Researcher: How does this 63-residue minibinder sit on its target, a bacterial flavin-binding monooxygenase family protein, or possibly one domain of it?

Target: MVEKVEPLVKLEGRTLSETWNGAPKAHLGTTIAGFPNFFLLLGPNTGLGHNSVVFMIESQIAHIVNALSYMRRHNITAVEPRAEAQTAFVKQVEEKMQGTVWTSGGCASWYLDSTGRNSTLWPTFTWLFKHRLSRFEPLEYLITG

Starting design: MKKYPIIDSDGNVYYVEIDEEKYSNRFNLVVPKKYADYVLKKFGKEFEVEEIDEGVVILRKKN

Modeller: All structures and binding effects here are computational predictions, not measurements. The binder's third strand pairs with a target strand, its Asn28 and Val30 making backbone hydrogen bonds along the target's Phe39 to Leu41. In the preceding loop, binder Phe27 rests on target Phe39 and Leu68. The binder's helix lays Tyr35, Tyr38, Val39, Lys42 and Phe43 along the target helix spanning Val53 to Val65.

Researcher: Is the binder variant p.Phe27Asn worth pursuing for binding?

Modeller: No, it is predicted to bind worse. The ring covering target Phe39 and Leu68 becomes a small polar amide, probably a poor partner for that greasy patch. The variant cannot be placed reliably, and the starting sequence remains the working design.

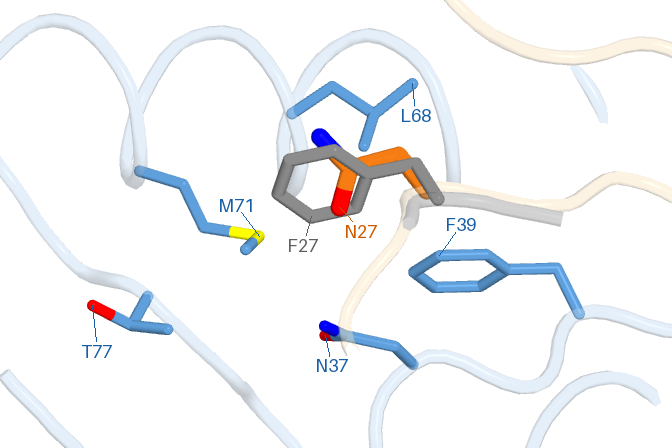
Binder edit p.Phe27Asn, with the old side chain gray, the new one orange, and target residues including Phe39, Leu68 and Met71 blue. Dashes in these pictures mark polar contacts in a single prediction; the text follows the consensus of the predictions, so the two can differ.

Researcher: Is p.Glu20Phe with p.Tyr35Val expected to enhance or reduce affinity?

Modeller: It is expected to reduce it, so neither edit stays. Binder loop residue Glu20 originally touches target Thr15, while Tyr35 covers target Leu42, Val53 and Ile57. Valine may be too short to span that surface, but the variant's position is uncertain and either edit could be responsible.

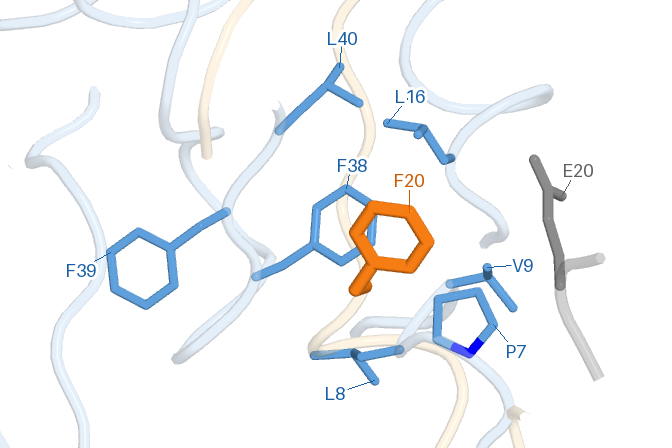
Edit p.Glu20Phe, overlaid on the earlier pose, near target Pro7, Leu8 and Phe38.

Researcher: Say we engineer p.Ile6Tyr and p.Phe27Ile into the binder. Gain, loss, or no real change?

Modeller: A large predicted gain, and both enter the working design. Ile27 keeps target Phe39 and Leu68 and adds Asn37 and Met71, suggesting that a branched hydrocarbon fits better than a flat ring. The binder shifts, bringing its Pro5 onto target Pro24 and its Ile18 onto target Phe38. Position 6, in the first strand, has no lasting contact either way, though this trial cannot divide the credit.

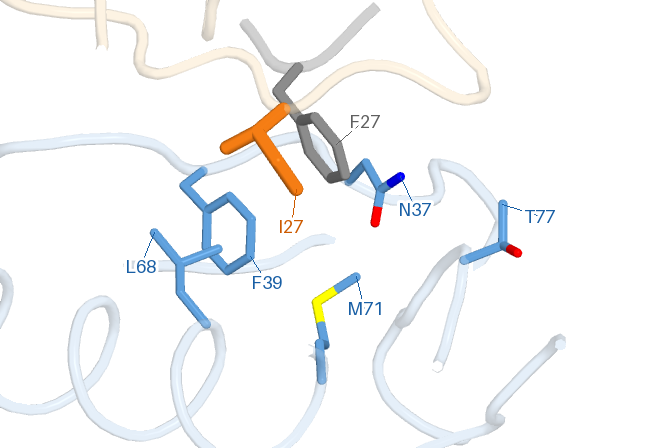
Edit p.Phe27Ile among target Asn37, Phe39, Leu68 and Met71.

Researcher: How does p.Asp8Ile with p.Asn25His stack up against the working design?

Modeller: Roughly level in predicted binding, so neither is kept. Ile8 gives the first strand a hydrophobic contact with target Leu42 that aspartate lacks. Loop position 25 goes from grazing target Asn37 to grazing Glu6. Binder Pro5 leaves target Pro24, so gains and losses may cancel.

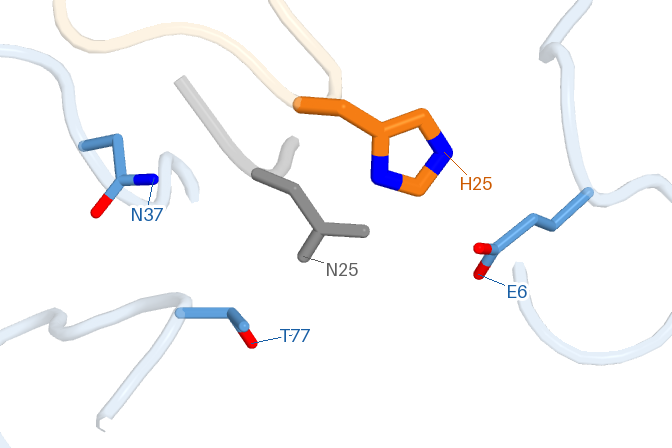
Edit p.Asn25His with target Glu6, Asn37 and Thr77.

Researcher: Is p.Leu29Ile worth pursuing?

Modeller: Not for binding, which is predicted to be about the same. In the pairing strand, isoleucine keeps target Phe39 and Ile64 and adds Leu41, while the binder's Pro5 and Ser9 lose contacts. Either hydrophobic isomer seems to suit, and leucine stays.

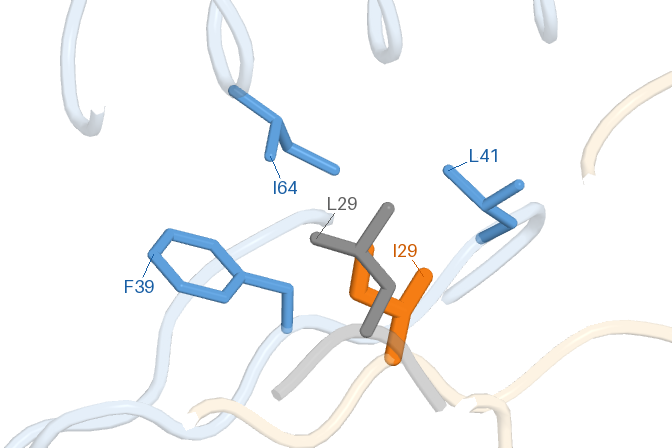
Edit p.Leu29Ile beside target Phe39, Leu41 and Ile64.

Researcher: Should p.Asn28Val with p.Glu54Lys raise or lower affinity?

Modeller: The pair is expected to lower it and is dropped. Val28 retains the backbone hydrogen bonds to target Asn37 and Phe39, and binder loop position 54 has no stable partner with either charge. The binder moves, but these contacts do not explain the loss.

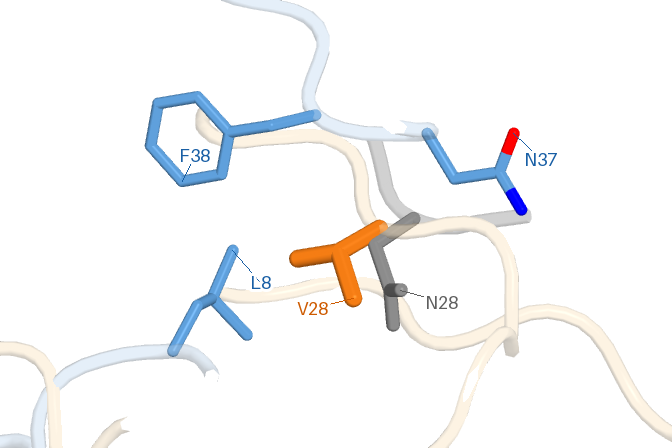
Edit p.Asn28Val near target Leu8, Asn37 and Phe38.

Researcher: Suppose we introduce p.Ile7Tyr. Gain, loss, or no real change in binding?

Modeller: No real change is predicted, so Ile7 stays. This first-strand residue rests on target Thr120, whereas tyrosine only brushes target Met1, Glu3 and Thr120. The larger ring apparently finds nowhere snug to settle.

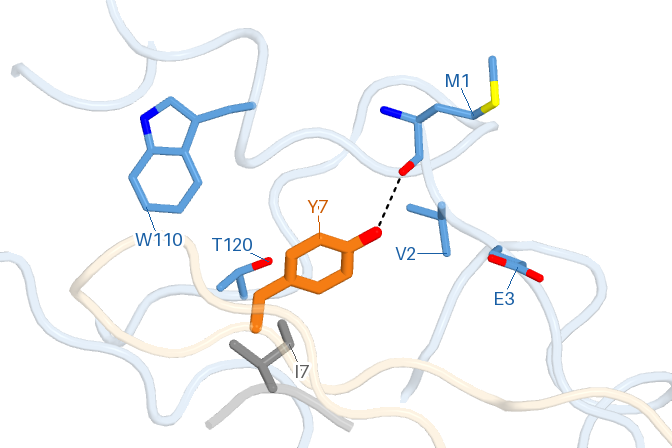
Edit p.Ile7Tyr near target Met1, Glu3 and Thr120, with the old binder overlaid on the new pose.

Researcher: How does p.Ser9Asn compare with the working design?

Modeller: About level in modelled binding, and it is not adopted. In this loop, serine touches target Val53. The longer asparagine also reaches target Gly47 and Leu48, hydrogen bonding to the latter's backbone. An exposed hydrogen bond may gain little because it replaces one to water.

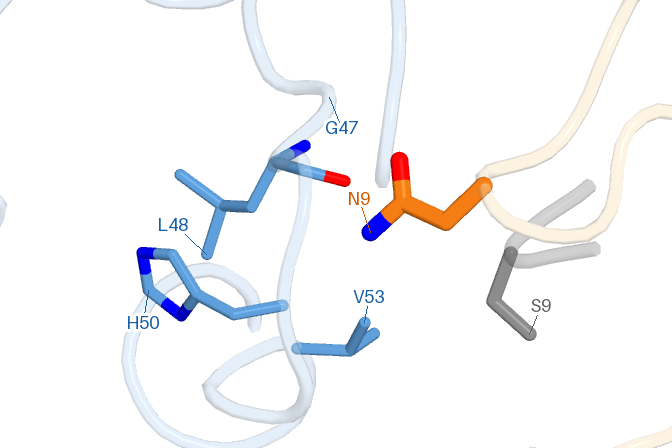
Edit p.Ser9Asn near target Gly47, Leu48 and Val53, with the old binder overlaid on the new pose.

Researcher: Is p.Tyr4Trp with p.Tyr35Val worth taking further?

Modeller: No, it is predicted to bind far worse, with no dependable placement. Binder Tyr4 has no persistent contact in the working design, while Tyr35 covers target Leu42, Val53 and Ile57. Both trials containing Val35 lose ground, which casts suspicion on it, though neither isolates it.

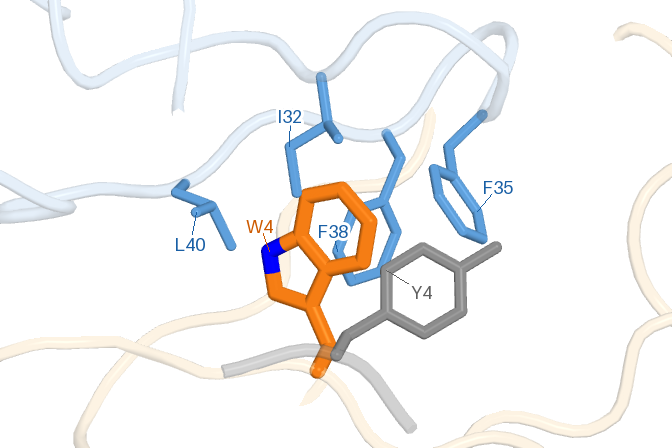
Edit p.Tyr4Trp, overlaid on the earlier pose, near target Ile32, Phe35 and Phe38.

Researcher: Is p.Asp10Asn expected to be affinity-enhancing or affinity-reducing?

Modeller: It is expected to be neither, so Asp10 remains. The loop aspartate has no regular partner, and its neutral counterpart merely skims target Trp110. The charge here seems to matter little.

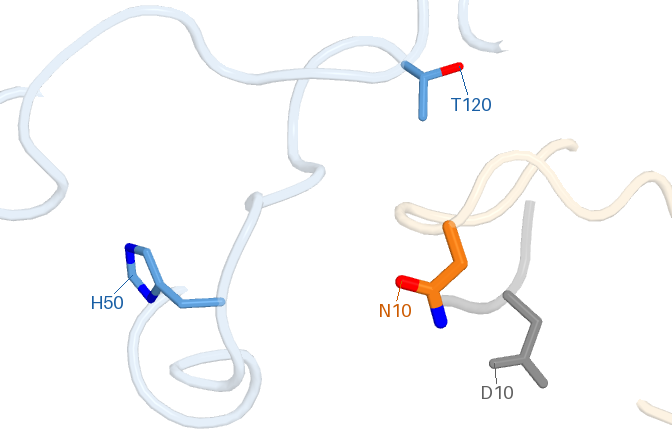
Edit p.Asp10Asn with target His50 and Thr120.

Researcher: Say we make p.Tyr6Met and p.Val31Tyr together. Does binding gain, lose or hold?

Modeller: The prediction is a large loss, and both are discarded. Met6 lightly touches target Leu40, Leu41 and Leu42, where Tyr6 has no firm contact. Tyr31 meets target Leu41 as valine does, but the binder's helix slips: its Tyr35 trades target Leu42 for Val54, and its Tyr38 trades target Val54 for Ile61. A bulky ring on the pairing strand may displace the helix, although Met6 could contribute.

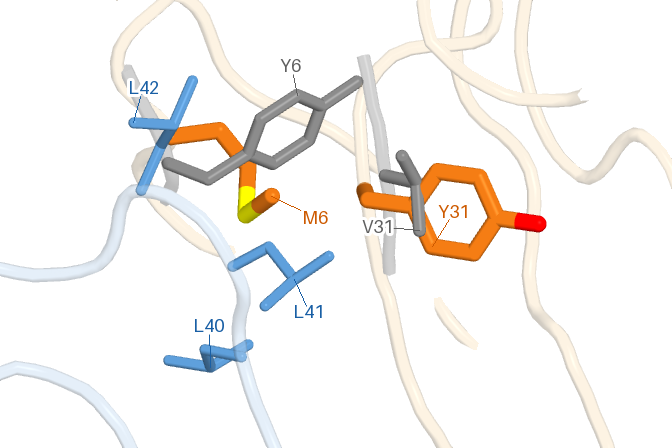
Edits p.Tyr6Met and p.Val31Tyr by target Leu40, Leu41 and Leu42, with the old binder overlaid on the new pose.

Researcher: Where does p.Lys2Leu with p.Phe43Tyr stand against the working design?

Modeller: Behind it on predicted binding. Leu2, in the first strand, finds target Leu16 and Trp20, where lysine has no steady hold. Tyr43 keeps target Ile61 but gives up Ile64 and Val65, hydrogen bonding to target Glu58 instead. Its hydroxyl may draw the ring out of a hydrophobic seat, though the edits are not separated.

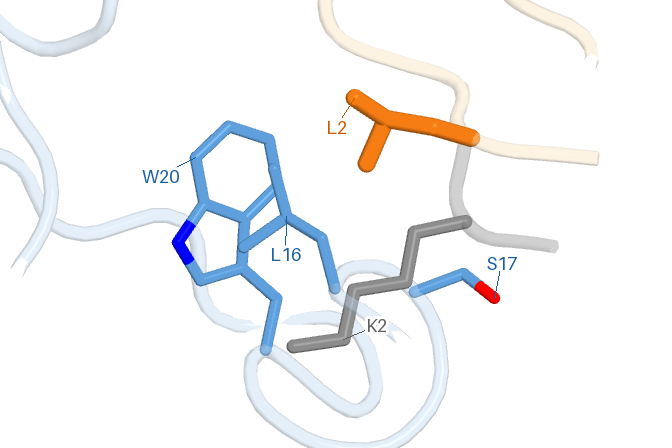
Edit p.Lys2Leu near target Leu16, Ser17 and Trp20, with the old binder overlaid on the new pose.

Researcher: Does p.Glu17His merit pursuing?

Modeller: Not for binding, which is computed to be essentially unchanged. Glu17, in the second strand, lies against the like-charged target Glu3. Histidine removes that pairing but only grazes target Val5 and Glu6. The repulsion probably costs little, and glutamate stays.

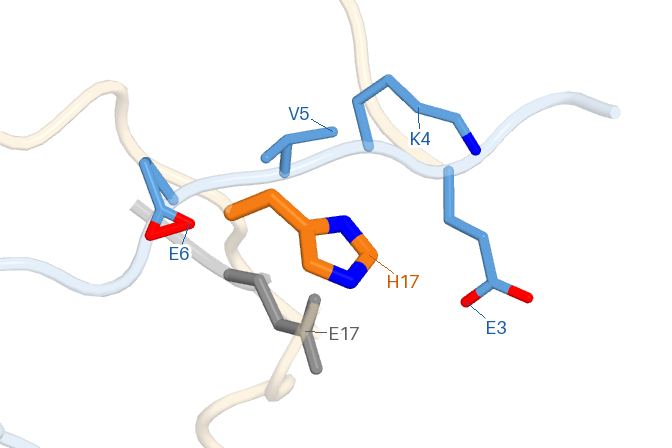
Edit p.Glu17His near target Glu3, Val5 and Glu6, with the old binder overlaid on the new pose.

Researcher: Would p.Val30Thr enhance or reduce affinity?

Modeller: It is expected to reduce it, so valine stays. Threonine has nearly the same shape, keeping the packing against target Phe38 and Leu40 and the backbone bonds to target Phe39 and Leu41. The likely cost is burying a hydroxyl against nonpolar side chains.

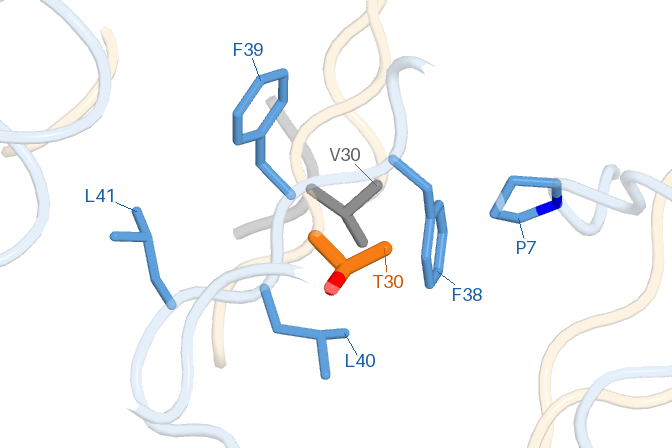
Edit p.Val30Thr beside target Phe38, Phe39, Leu40 and Leu41.

Researcher: Say we engineer in p.Tyr14Lys. Gain, loss, or no real change?

Modeller: A large predicted gain, and Lys14 joins the working design. Neither residue at this second-strand position holds onto the target, so the effect looks indirect. The binder resettles: its Lys2 hydrogen bonds to the backbone of target Gly34, and its Pro5 moves from target Pro24 to Ile32 and Phe35. Contacts of binder Ile7 with target Thr120 and binder Ser9 with target Val53 disappear. Why lysine favors this arrangement is unclear.

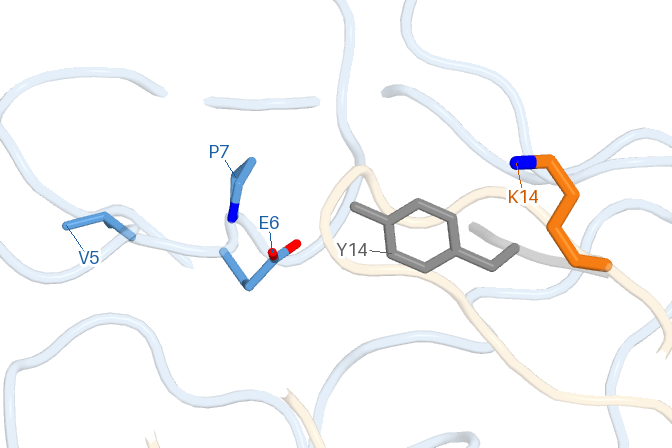
Edit p.Tyr14Lys with target Val5, Glu6 and Pro7.

Researcher: How does p.Pro32Gly stack up against that working design?

Modeller: Far behind it in predicted binding. Pro32, in the pairing strand, only brushes target Leu41 and Leu42. Glycine loses even that, and binder Val16 leaves target Phe38. Proline restricts the backbone while glycine frees it, so the loss may reflect a looser lead into the helix.

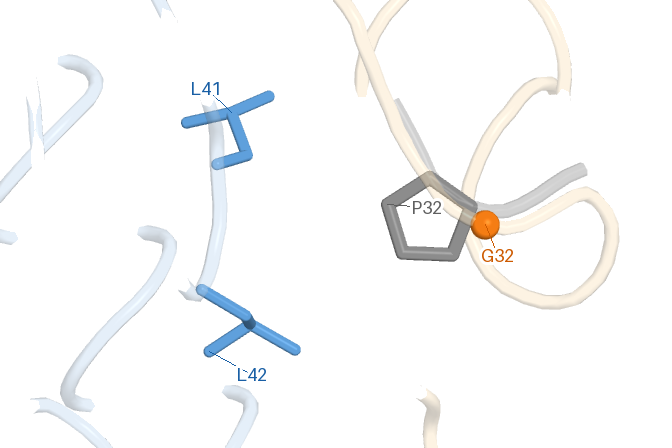
Edit p.Pro32Gly beside target Leu41 and Leu42.

Researcher: Is p.Val39Arg worth pursuing for binding?

Modeller: No, it is predicted to bind far worse. Val39 sits in the binder's helix against target Leu41, and a long, charged arginine is probably hard to bury there. No trustworthy arrangement emerges for the variant, and valine stays.

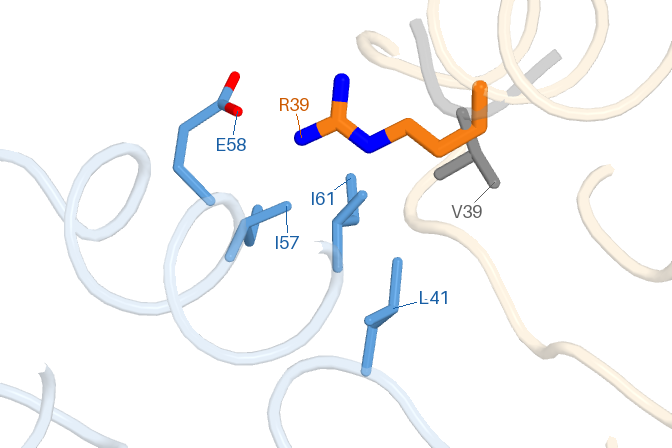
Edit p.Val39Arg among target Leu41, Ile57, Glu58 and Ile61.

Researcher: Is p.Tyr15Lys expected to strengthen or weaken binding?

Modeller: It is expected to weaken it, so it is not kept. Tyr15, in the second strand, lightly touches target Thr19 and Trp20. Lysine loses those contacts, and binder Tyr38 leaves target Val54. The ring may offer useful cover or support the binder's fold.

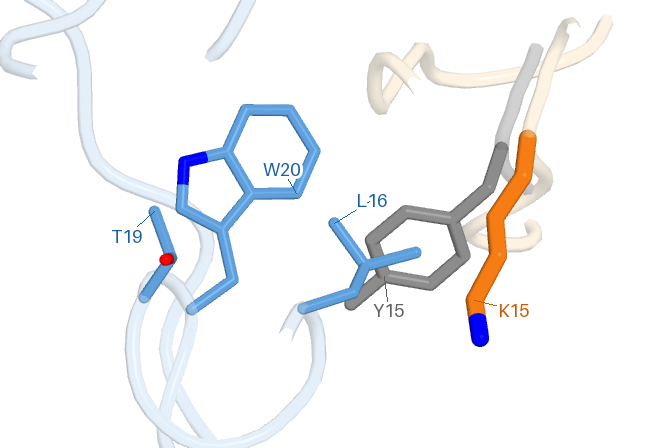
Edit p.Tyr15Lys near target Leu16, Thr19 and Trp20.

Researcher: Which design comes out best overall?

Modeller: The one carrying p.Ile6Tyr, p.Phe27Ile and p.Tyr14Lys. It is predicted to bind far better than the start, with a confidently modelled interface.

Final design: MKKYPYIDSDGNVKYVEIDEEKYSNRINLVVPKKYADYVLKKFGKEFEVEEIDEGVVILRKKN

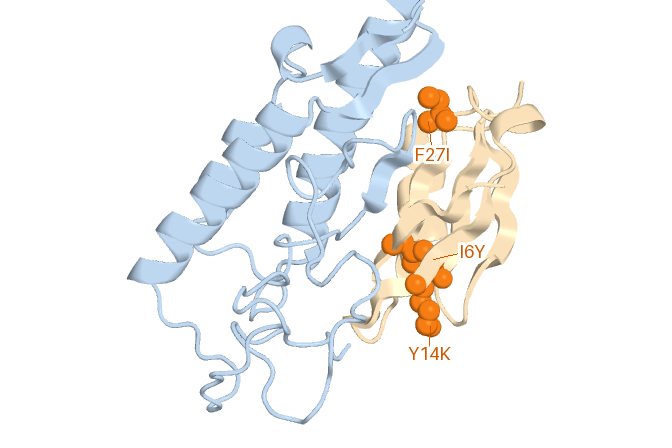
The final complex, with the target pale blue, the binder pale orange, and side chains that differ from the start as orange spheres.

Researcher: What does this target want from a binder?

Modeller: The predictions favor a paired strand flanked by hydrophobic packing. Binder Asn28 and Val30 bond to the backbone of target Asn37, Phe39 and Leu41. Around them, the favored binder residues are isoleucine at 27, leucine or isoleucine at 29, valine at 30 and 31, and proline at 32, though the evidence for Ile27, Asn28 and Val31 comes from paired edits.

On one side, binder Tyr35, Tyr38 and Phe43 cover the target helix, with compact Val39 against target Leu41. On the other, binder Tyr4, Pro5 and Ile7 meet the target's aromatic Trp20, Phe35 and Phe38. Lysine is favored at binder position 14, apparently indirectly, but not at 15.

The predictions discourage polar replacements at binder positions 27, 30 and 39 and glycine at 32. Less certainly, they discourage shrinking Tyr35, enlarging Val31 or adding a hydroxyl to Phe43. New contacts from binder positions 7 to 10 bring little predicted benefit, so the priority is a close-fitting, nonpolar center.